# Designing a minibinder against Holliday junction resolvase

A surface rich in arginine and lysine poses a double chemical problem: the charged tips need polar partners, while the long hydrocarbon stems offer nonpolar surface to cover. This site on Holliday junction resolvase spreads such side chains, along with a tyrosine, across a helix and nearby loops. All structures and binding outcomes here are computed predictions, not measurements.

Target sequence: MASPAYNKRKGADWEISLRNEFRELGFDIERLHLNGADDEGDLVIRLDGKFVVIEAKNAKLEPSTFIKQMEDETENFRRNRGLDPEKVEGVVIVKRRGLSWRKALVLTTVERHFGLEGPL

Starting binder, 65 residues: MTLDEILFAYDDQMDILFGAAKTEEAFERIAEYFLRKAEGNPELKEIFEEVIAQNREGFEERQAQ

Structure prediction before any mutation:
């Protein structure tokens, strides 16, 4: 079975590309690849007094799966550092083959994007 | 070479070649080349078909601009 190792390398290449490209533009970005019990996403940007946790995907688009994973990992990032919820955001960045990295998709939810809270 | 080593090498090559394609004819010729490489290997063919489909979407967007 070839898929797990291939998918892992493909994903790592996308993460490294994103980190390098964002850094070239001057963003404060780091890879989170890490460790065991702390699945906290792939990358984090410090921006405007917040952390933006990034789940990087180089795979067929699966919005529900990607969003769920990003949300779980963003919460892990927040909880492990004792941060208030308003200090941490999460997005998914999905690679699009044949296009510039700047044309990648950013996936989030309406609630997250506009900072909506609870029932109205 | 393991299946993973083959996939890793061809994945980059596919993106380079498809990214350089300027016409539908060129794109489809590249696709045919890689699908022939995968003949007799159903797992490899399925993966190549997915990479081709992803590249076709990007190609079609480039052509529309």

In binder helix 1, Leu7 and Asp11 meet target Tyr6, Phe8 lies against target Arg9, and Asp11 and Asp15 form salt bridges with target Arg97. From helix 3, Val51, Gln54 and Asn55 surround that same arginine. Each variant is compared with the baseline, the best design so far, and all mutations are in the binder.

## 1. p.Leu3Ile, p.Asp4Tyr and p.Asn55Thr

With p.Leu3Ile, p.Asp4Tyr and p.Asn55Thr, the modelled interaction gets much weaker. In the baseline, Leu3 has no steady partner, Asp4 grazes target Ser3, Ala5 and Tyr6, and Asn55 rests against target Arg97. A bulky tyrosine might crowd the target helix, but the variant cannot be placed reliably.

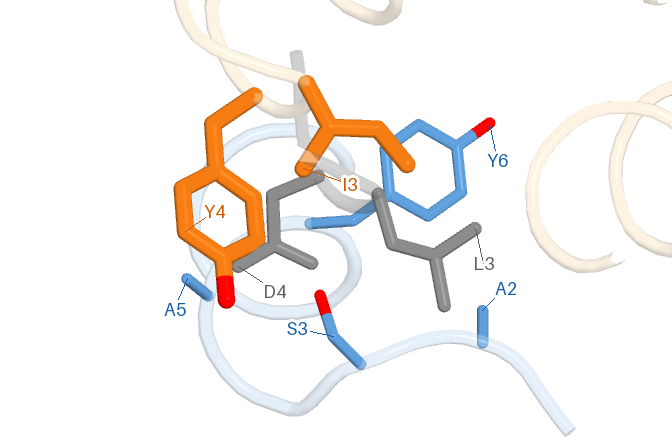
Mutations p.Asp4Tyr and p.Leu3Ile near target Ser3, Ala5 and Tyr6, with old side chains gray, new ones orange and target residues blue. Dashes in these pictures mark polar contacts in a single prediction; the description keeps to bonds found in a majority of the models.

## 2. p.Val51Gln and p.Asn55Asp

The pair p.Val51Gln and p.Asn55Asp comes out behind in the prediction. Both original residues touch target Arg97, and their replacements have no dependable geometry. Adding polarity around an arginine may not compensate for disturbing its packing.

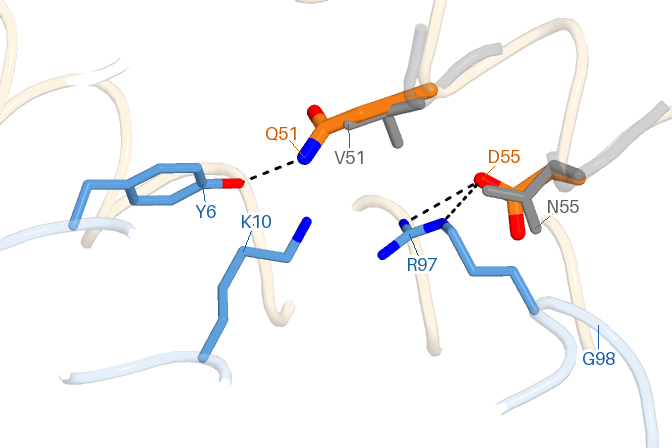
Mutations p.Val51Gln and p.Asn55Asp with target Tyr6, Lys10, Arg97 and Gly98.

## 3. p.Val51Ile

Predicted binding is essentially unchanged by p.Val51Ile. Isoleucine covers target Arg97 as valine does, suggesting room for an extra carbon, and binder Glu43 gains contact with target Met1. The starting design remains the baseline.

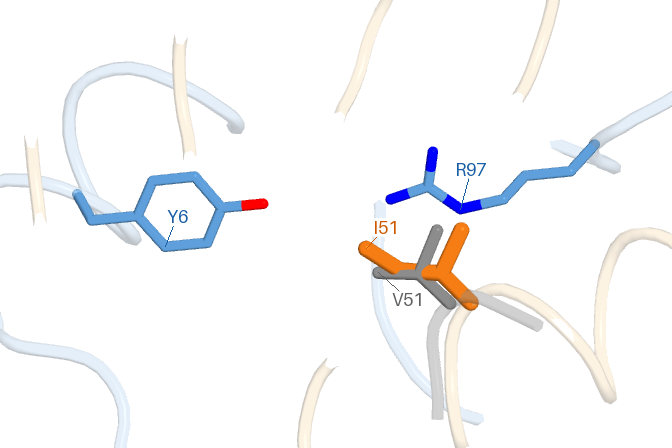
Mutation p.Val51Ile beside target Tyr6 and Arg97.

## 4. p.Phe8Leu, p.Gln54Tyr and p.Glu61Arg

Combining p.Phe8Leu, p.Gln54Tyr and p.Glu61Arg greatly weakens the modelled interaction. Originally, Phe8 contacts target Arg9, Gln54 hydrogen-bonds to target Arg97, and Glu61 pairs with target Arg96. Reversing the charge at 61 could cause repulsion, but the new arrangement is uncertain and any of these mutations may contribute.

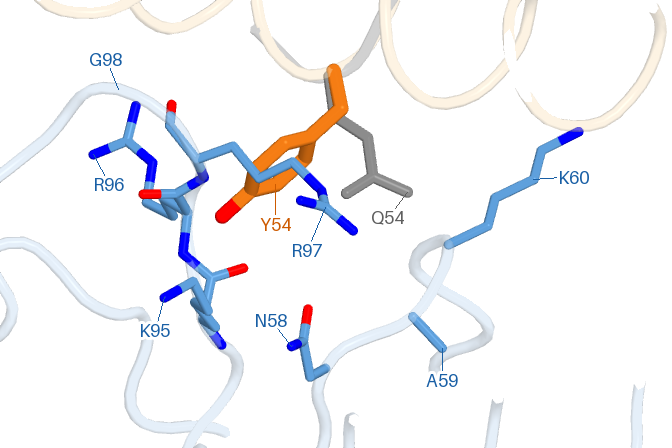
Mutation p.Gln54Tyr, overlaid on the earlier design's pose, with target Lys60, Arg96 and Arg97.

## 5. p.Asp4Glu, p.Leu7Glu and p.Asn55Asp

The variant carrying p.Asp4Glu, p.Leu7Glu and p.Asn55Asp falls far behind in the prediction. No trustworthy complex emerges. Leu7 ordinarily gives target Tyr6 a nonpolar neighbour, so a carboxylate there may be costly even on a positively charged site.

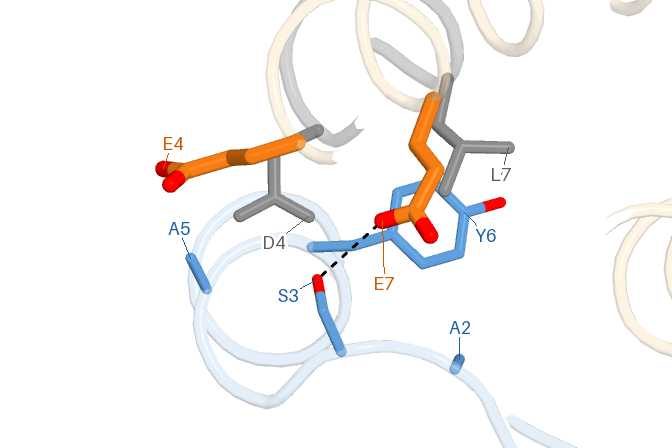
Mutations p.Leu7Glu and p.Asp4Glu near target Ser3, Ala5 and Tyr6.

## 6. p.Asp12Asn and p.Glu43Asn

With p.Asp12Asn and p.Glu43Asn, the modelled interaction gets stronger, and both enter the baseline. Glu43 only brushes target Met1, whereas Asn43 hydrogen-bonds to its backbone; binder Asp4 also settles against target Ala5. Position 12 has no steady contact before or after. The new bond is a plausible cause, though neither mutation is tested alone.

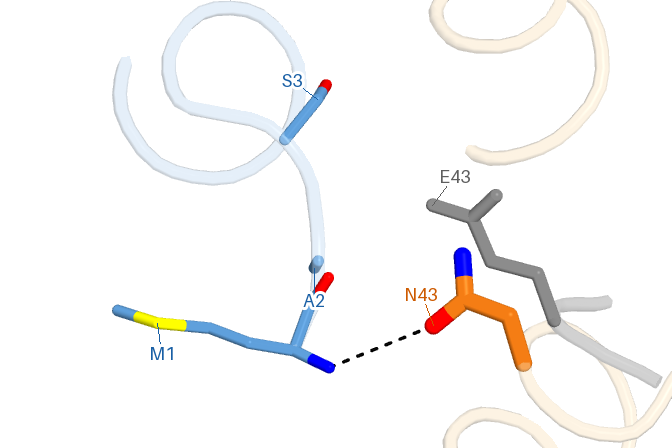
Mutation p.Glu43Asn with target Met1, Ala2 and Ser3.

## 7. p.Phe8Leu and p.Glu61Met

Predicted binding drops sharply with p.Phe8Leu and p.Glu61Met. Baseline Phe8 lies across target Arg9 and Asp13, while Glu61 pairs with target Arg96 and touches Leu99. The variant's placement is unresolved, but losing either the broad ring or the salt bridge could explain the drop.

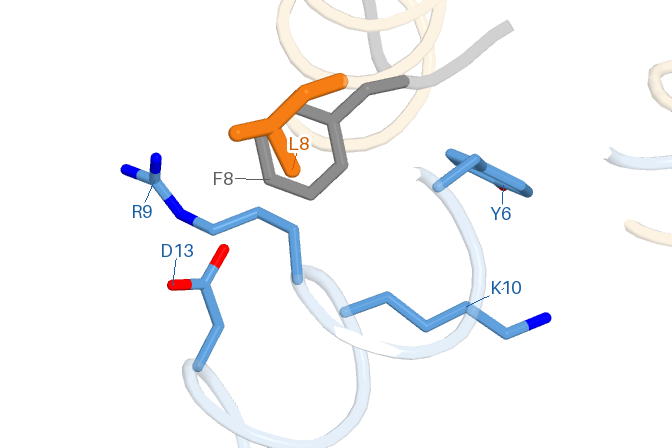
Mutation p.Phe8Leu among target Tyr6, Arg9, Lys10 and Asp13.

## 8. p.Ile47His and p.Glu50His

Together, p.Ile47His and p.Glu50His make the modelled interaction far weaker. Ile47 contacts target Ala2 and Tyr6, and Glu50 lies along target Lys60. Histidine supplies neither an aliphatic surface nor a negative charge, a possible explanation in the absence of a reliable structure.

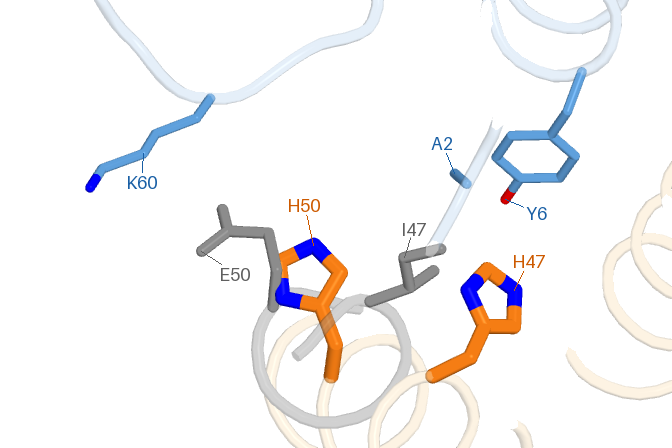
Mutations p.Ile47His and p.Glu50His with target Ala2, Tyr6 and Lys60.

## 9. p.Ile47Met and p.Glu50Ile

The prediction puts p.Ile47Met with p.Glu50Ile behind the baseline. Met47 keeps target Tyr6 but loses Ala2, Ile50 no longer holds target Lys60, and binder Asn43 loses its hydrogen bond to target Met1. These losses may add up.

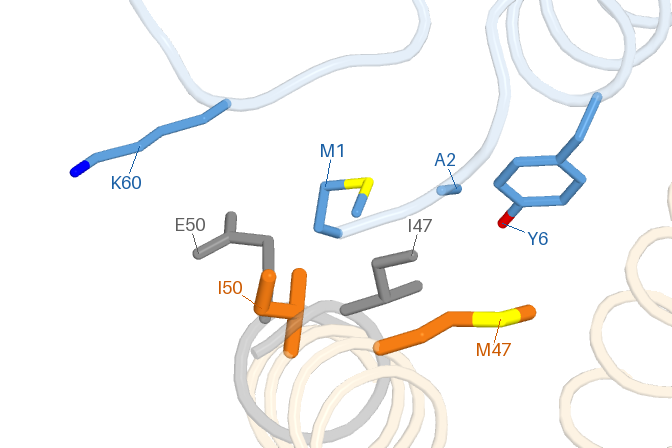
Mutations p.Ile47Met and p.Glu50Ile with target Met1, Ala2, Tyr6 and Lys60.

## 10. p.Asn55His

On its own, p.Asn55His weakens the modelled interaction. Histidine still touches target Arg97, but binder Asp15 loses its packing against that arginine. The larger ring may fit less well among the side chains gathered there.

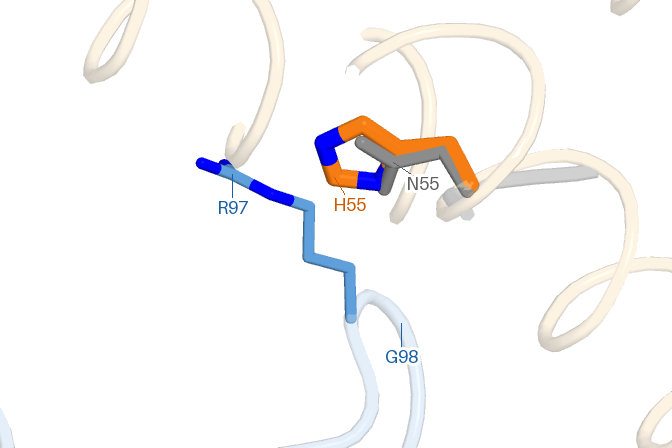
Mutation p.Asn55His beside target Arg97 and Gly98.

## 11. p.Glu46Leu and p.Glu50Phe

The combination of p.Glu46Leu and p.Glu50Phe trails the baseline in the prediction. Leu46 gives up a marginal contact with target Met1, while Phe50 reaches target Ala59 as well as Lys60. Wider contact does not ensure improvement; removing two acids near a basic surface may outweigh it.

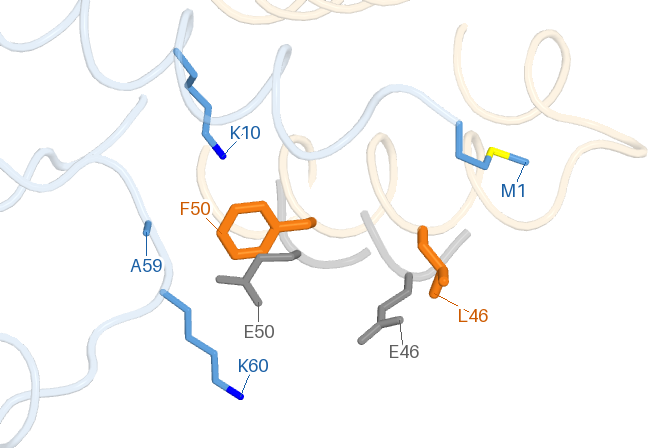
Mutations p.Glu50Phe and p.Glu46Leu with target Met1, Ala59 and Lys60.

## 12. p.Phe8Tyr

On its own, p.Phe8Tyr strengthens the modelled interaction and joins the baseline. The ring keeps its contacts with target Arg9 and Asp13, adds Lys10, and now hydrogen-bonds to Asp13. Tyrosine differs only by a hydroxyl, so the gain probably comes from giving that carboxylate a donor while preserving the aromatic surface.

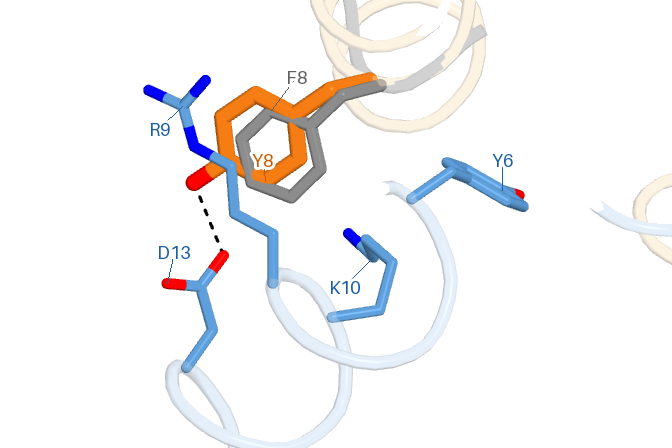
Mutation p.Phe8Tyr among target Tyr6, Arg9, Lys10 and Asp13.

## 13. p.Asn55His

Applied to the Tyr8 baseline, p.Asn55His comes out behind in the prediction. Contact with target Arg97 persists, but binder Ile47 loses target Tyr6, perhaps reflecting a small shift of helix 3.

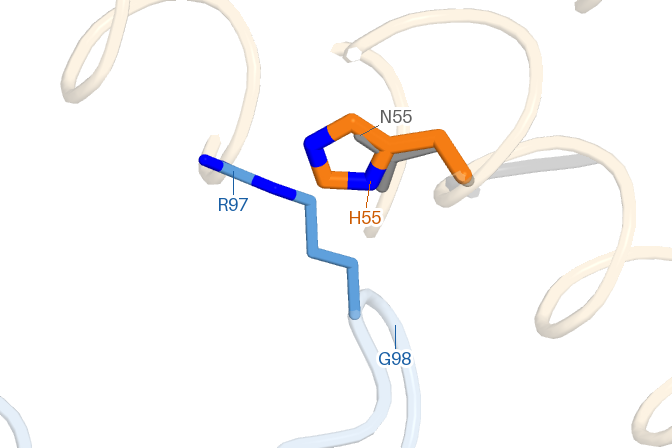
Mutation p.Asn55His with target Arg97 and Gly98.

## 14. p.Glu5Asp, p.Glu24Lys and p.Ile47Val

The variant carrying p.Glu5Asp, p.Glu24Lys and p.Ile47Val comes out ahead in the prediction and becomes the baseline. Asp5 forms a salt bridge with target Arg9, where Glu5 has no steady partner. Val47 retains target Tyr6 but not Ala2, and position 24 still lacks a lasting contact. Binder Asp4 also gains a hydrogen bond to the backbone of target Tyr6. The shorter acid at 5 may position its charge better, but credit cannot be divided among the three.

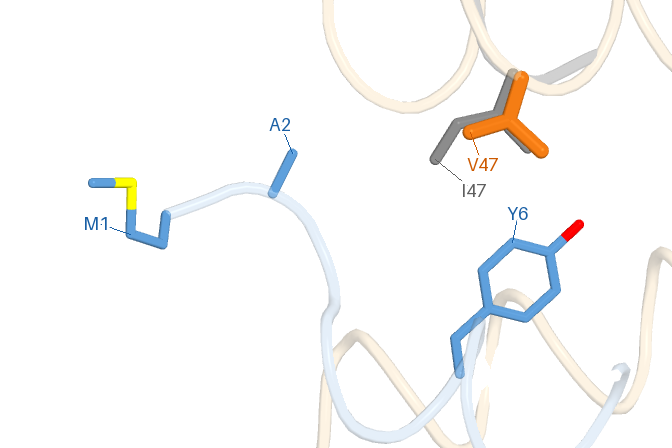
Mutation p.Ile47Val near target Met1, Ala2 and Tyr6.

## 15. p.Asn43Glu and p.Asn55His

Computed binding weakens with p.Asn43Glu and p.Asn55His. In this baseline Asn43 no longer has a steady partner, and Glu43 finds none; His55 touches target Arg97 as asparagine does. The contacts leave this result unexplained.

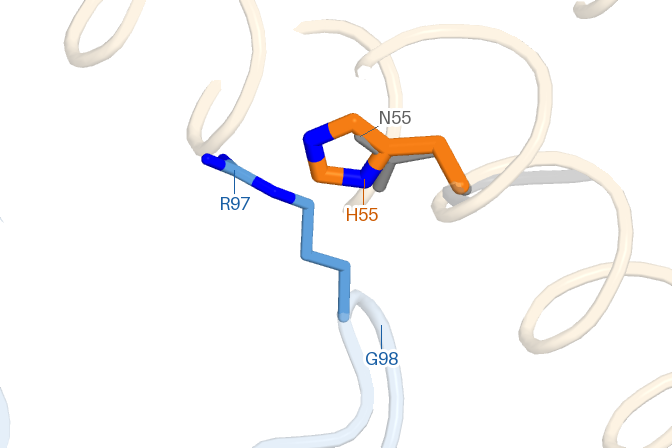
Mutation p.Asn55His near target Arg97 and Gly98.

## 16. p.Asp5Gln and p.Glu50Ala

With p.Asp5Gln and p.Glu50Ala, the modelled interaction gets much weaker. The salt bridge to target Arg9 dwindles to a glancing contact, and Ala50 loses target Lys60. Binder Asp11 gains a salt bridge with target Lys10, apparently too little to offset removing both acids.

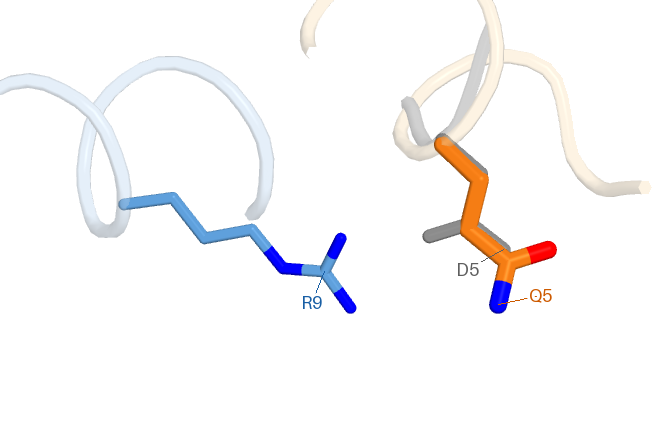
Mutation p.Asp5Gln beside target Arg9.

## 17. p.Asn55His

Tested alone on the current baseline, p.Asn55His again falls behind in the prediction. Both side chains lie against target Arg97, so the contacts offer no explanation, but this mutation could account for the decline in variant 15.

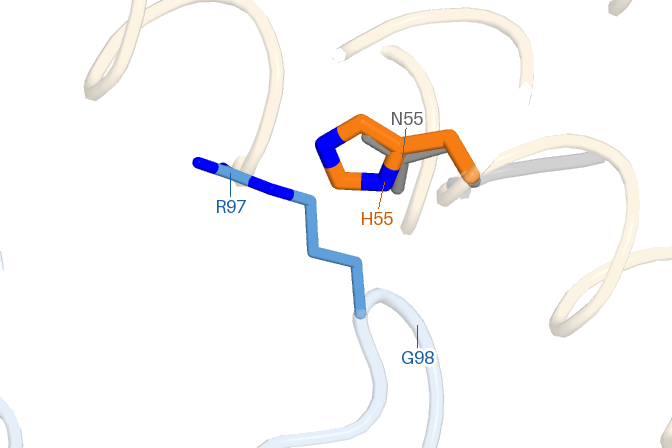
Mutation p.Asn55His alongside target Arg97 and Gly98.

## 18. p.Ile6Thr, p.Val51Ile and p.Asn55His

Combining p.Ile6Thr, p.Val51Ile and p.Asn55His weakens the modelled interaction. Binder position 6 stays without a steady contact, and 51 and 55 still meet target Arg97. Binder Leu7 gains target Ala2, Val47 trades target Tyr6 for Met1, and Asp4 loses its bond to the Tyr6 backbone. His55 is the likeliest cause, given its effect alone.

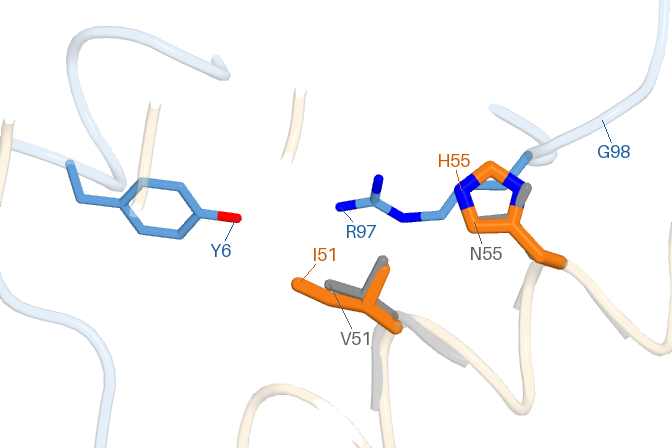
Mutations p.Val51Ile and p.Asn55His with target Tyr6, Arg97 and Gly98.

## The final design

Variant 14 is the best overall, far ahead of the start in predicted binding and with a confidently modelled interface. It carries p.Glu5Asp, p.Phe8Tyr, p.Asp12Asn, p.Glu24Lys, p.Glu43Asn and p.Ile47Val.

Final sequence: MTLDDILYAYDNQMDILFGAAKTKEAFERIAEYFLRKAEGNPNLKEVFEEVIAQNREGFEERQAQ

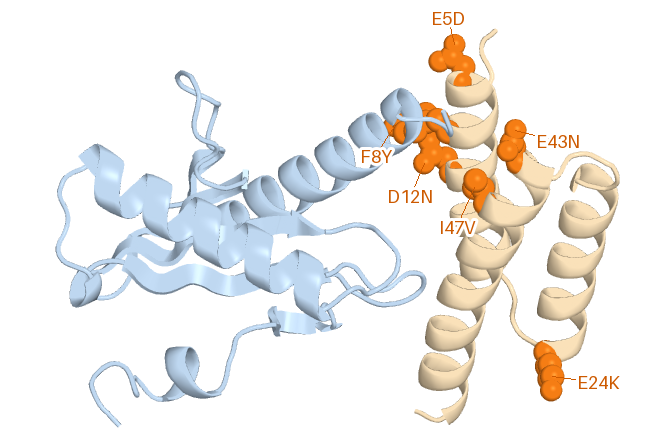
The final complex, with the target pale blue, the binder pale orange and side chains that differ from the start as orange spheres.

## What this target wants from a binder

Along the target helix, the predictions favor tyrosine at binder position 8, covering target Arg9 and bonding to Asp13. This is the only gain traced to a single mutation. The best model also pairs Asp5 with target Arg9 and surrounds target Tyr6 with aliphatic Leu7 and Val47 and hydrogen-bonding Asp4 and Asp11.

At the loops, it holds target Arg97 with acids at 11 and 15, amides at 54 and 55, and valine at 51, where isoleucine is tolerated. Binder Glu50 meets target Lys60, Glu61 pairs with target Arg96, and Arg62 bonds to the backbone of target Gly98. Positions 11, 15 and 62 are never varied, so their roles rest on modelled contacts alone.

The predictions consistently disfavor histidine at 55. With less certainty, because the mutations come in groups, they also disfavor leucine at 8, polar replacements at 7, 47 and 51, and removing the acids at 5, 50 and 61. Overall, they favor acids placed close to particular basic side chains, with the neighbouring nonpolar contacts left intact.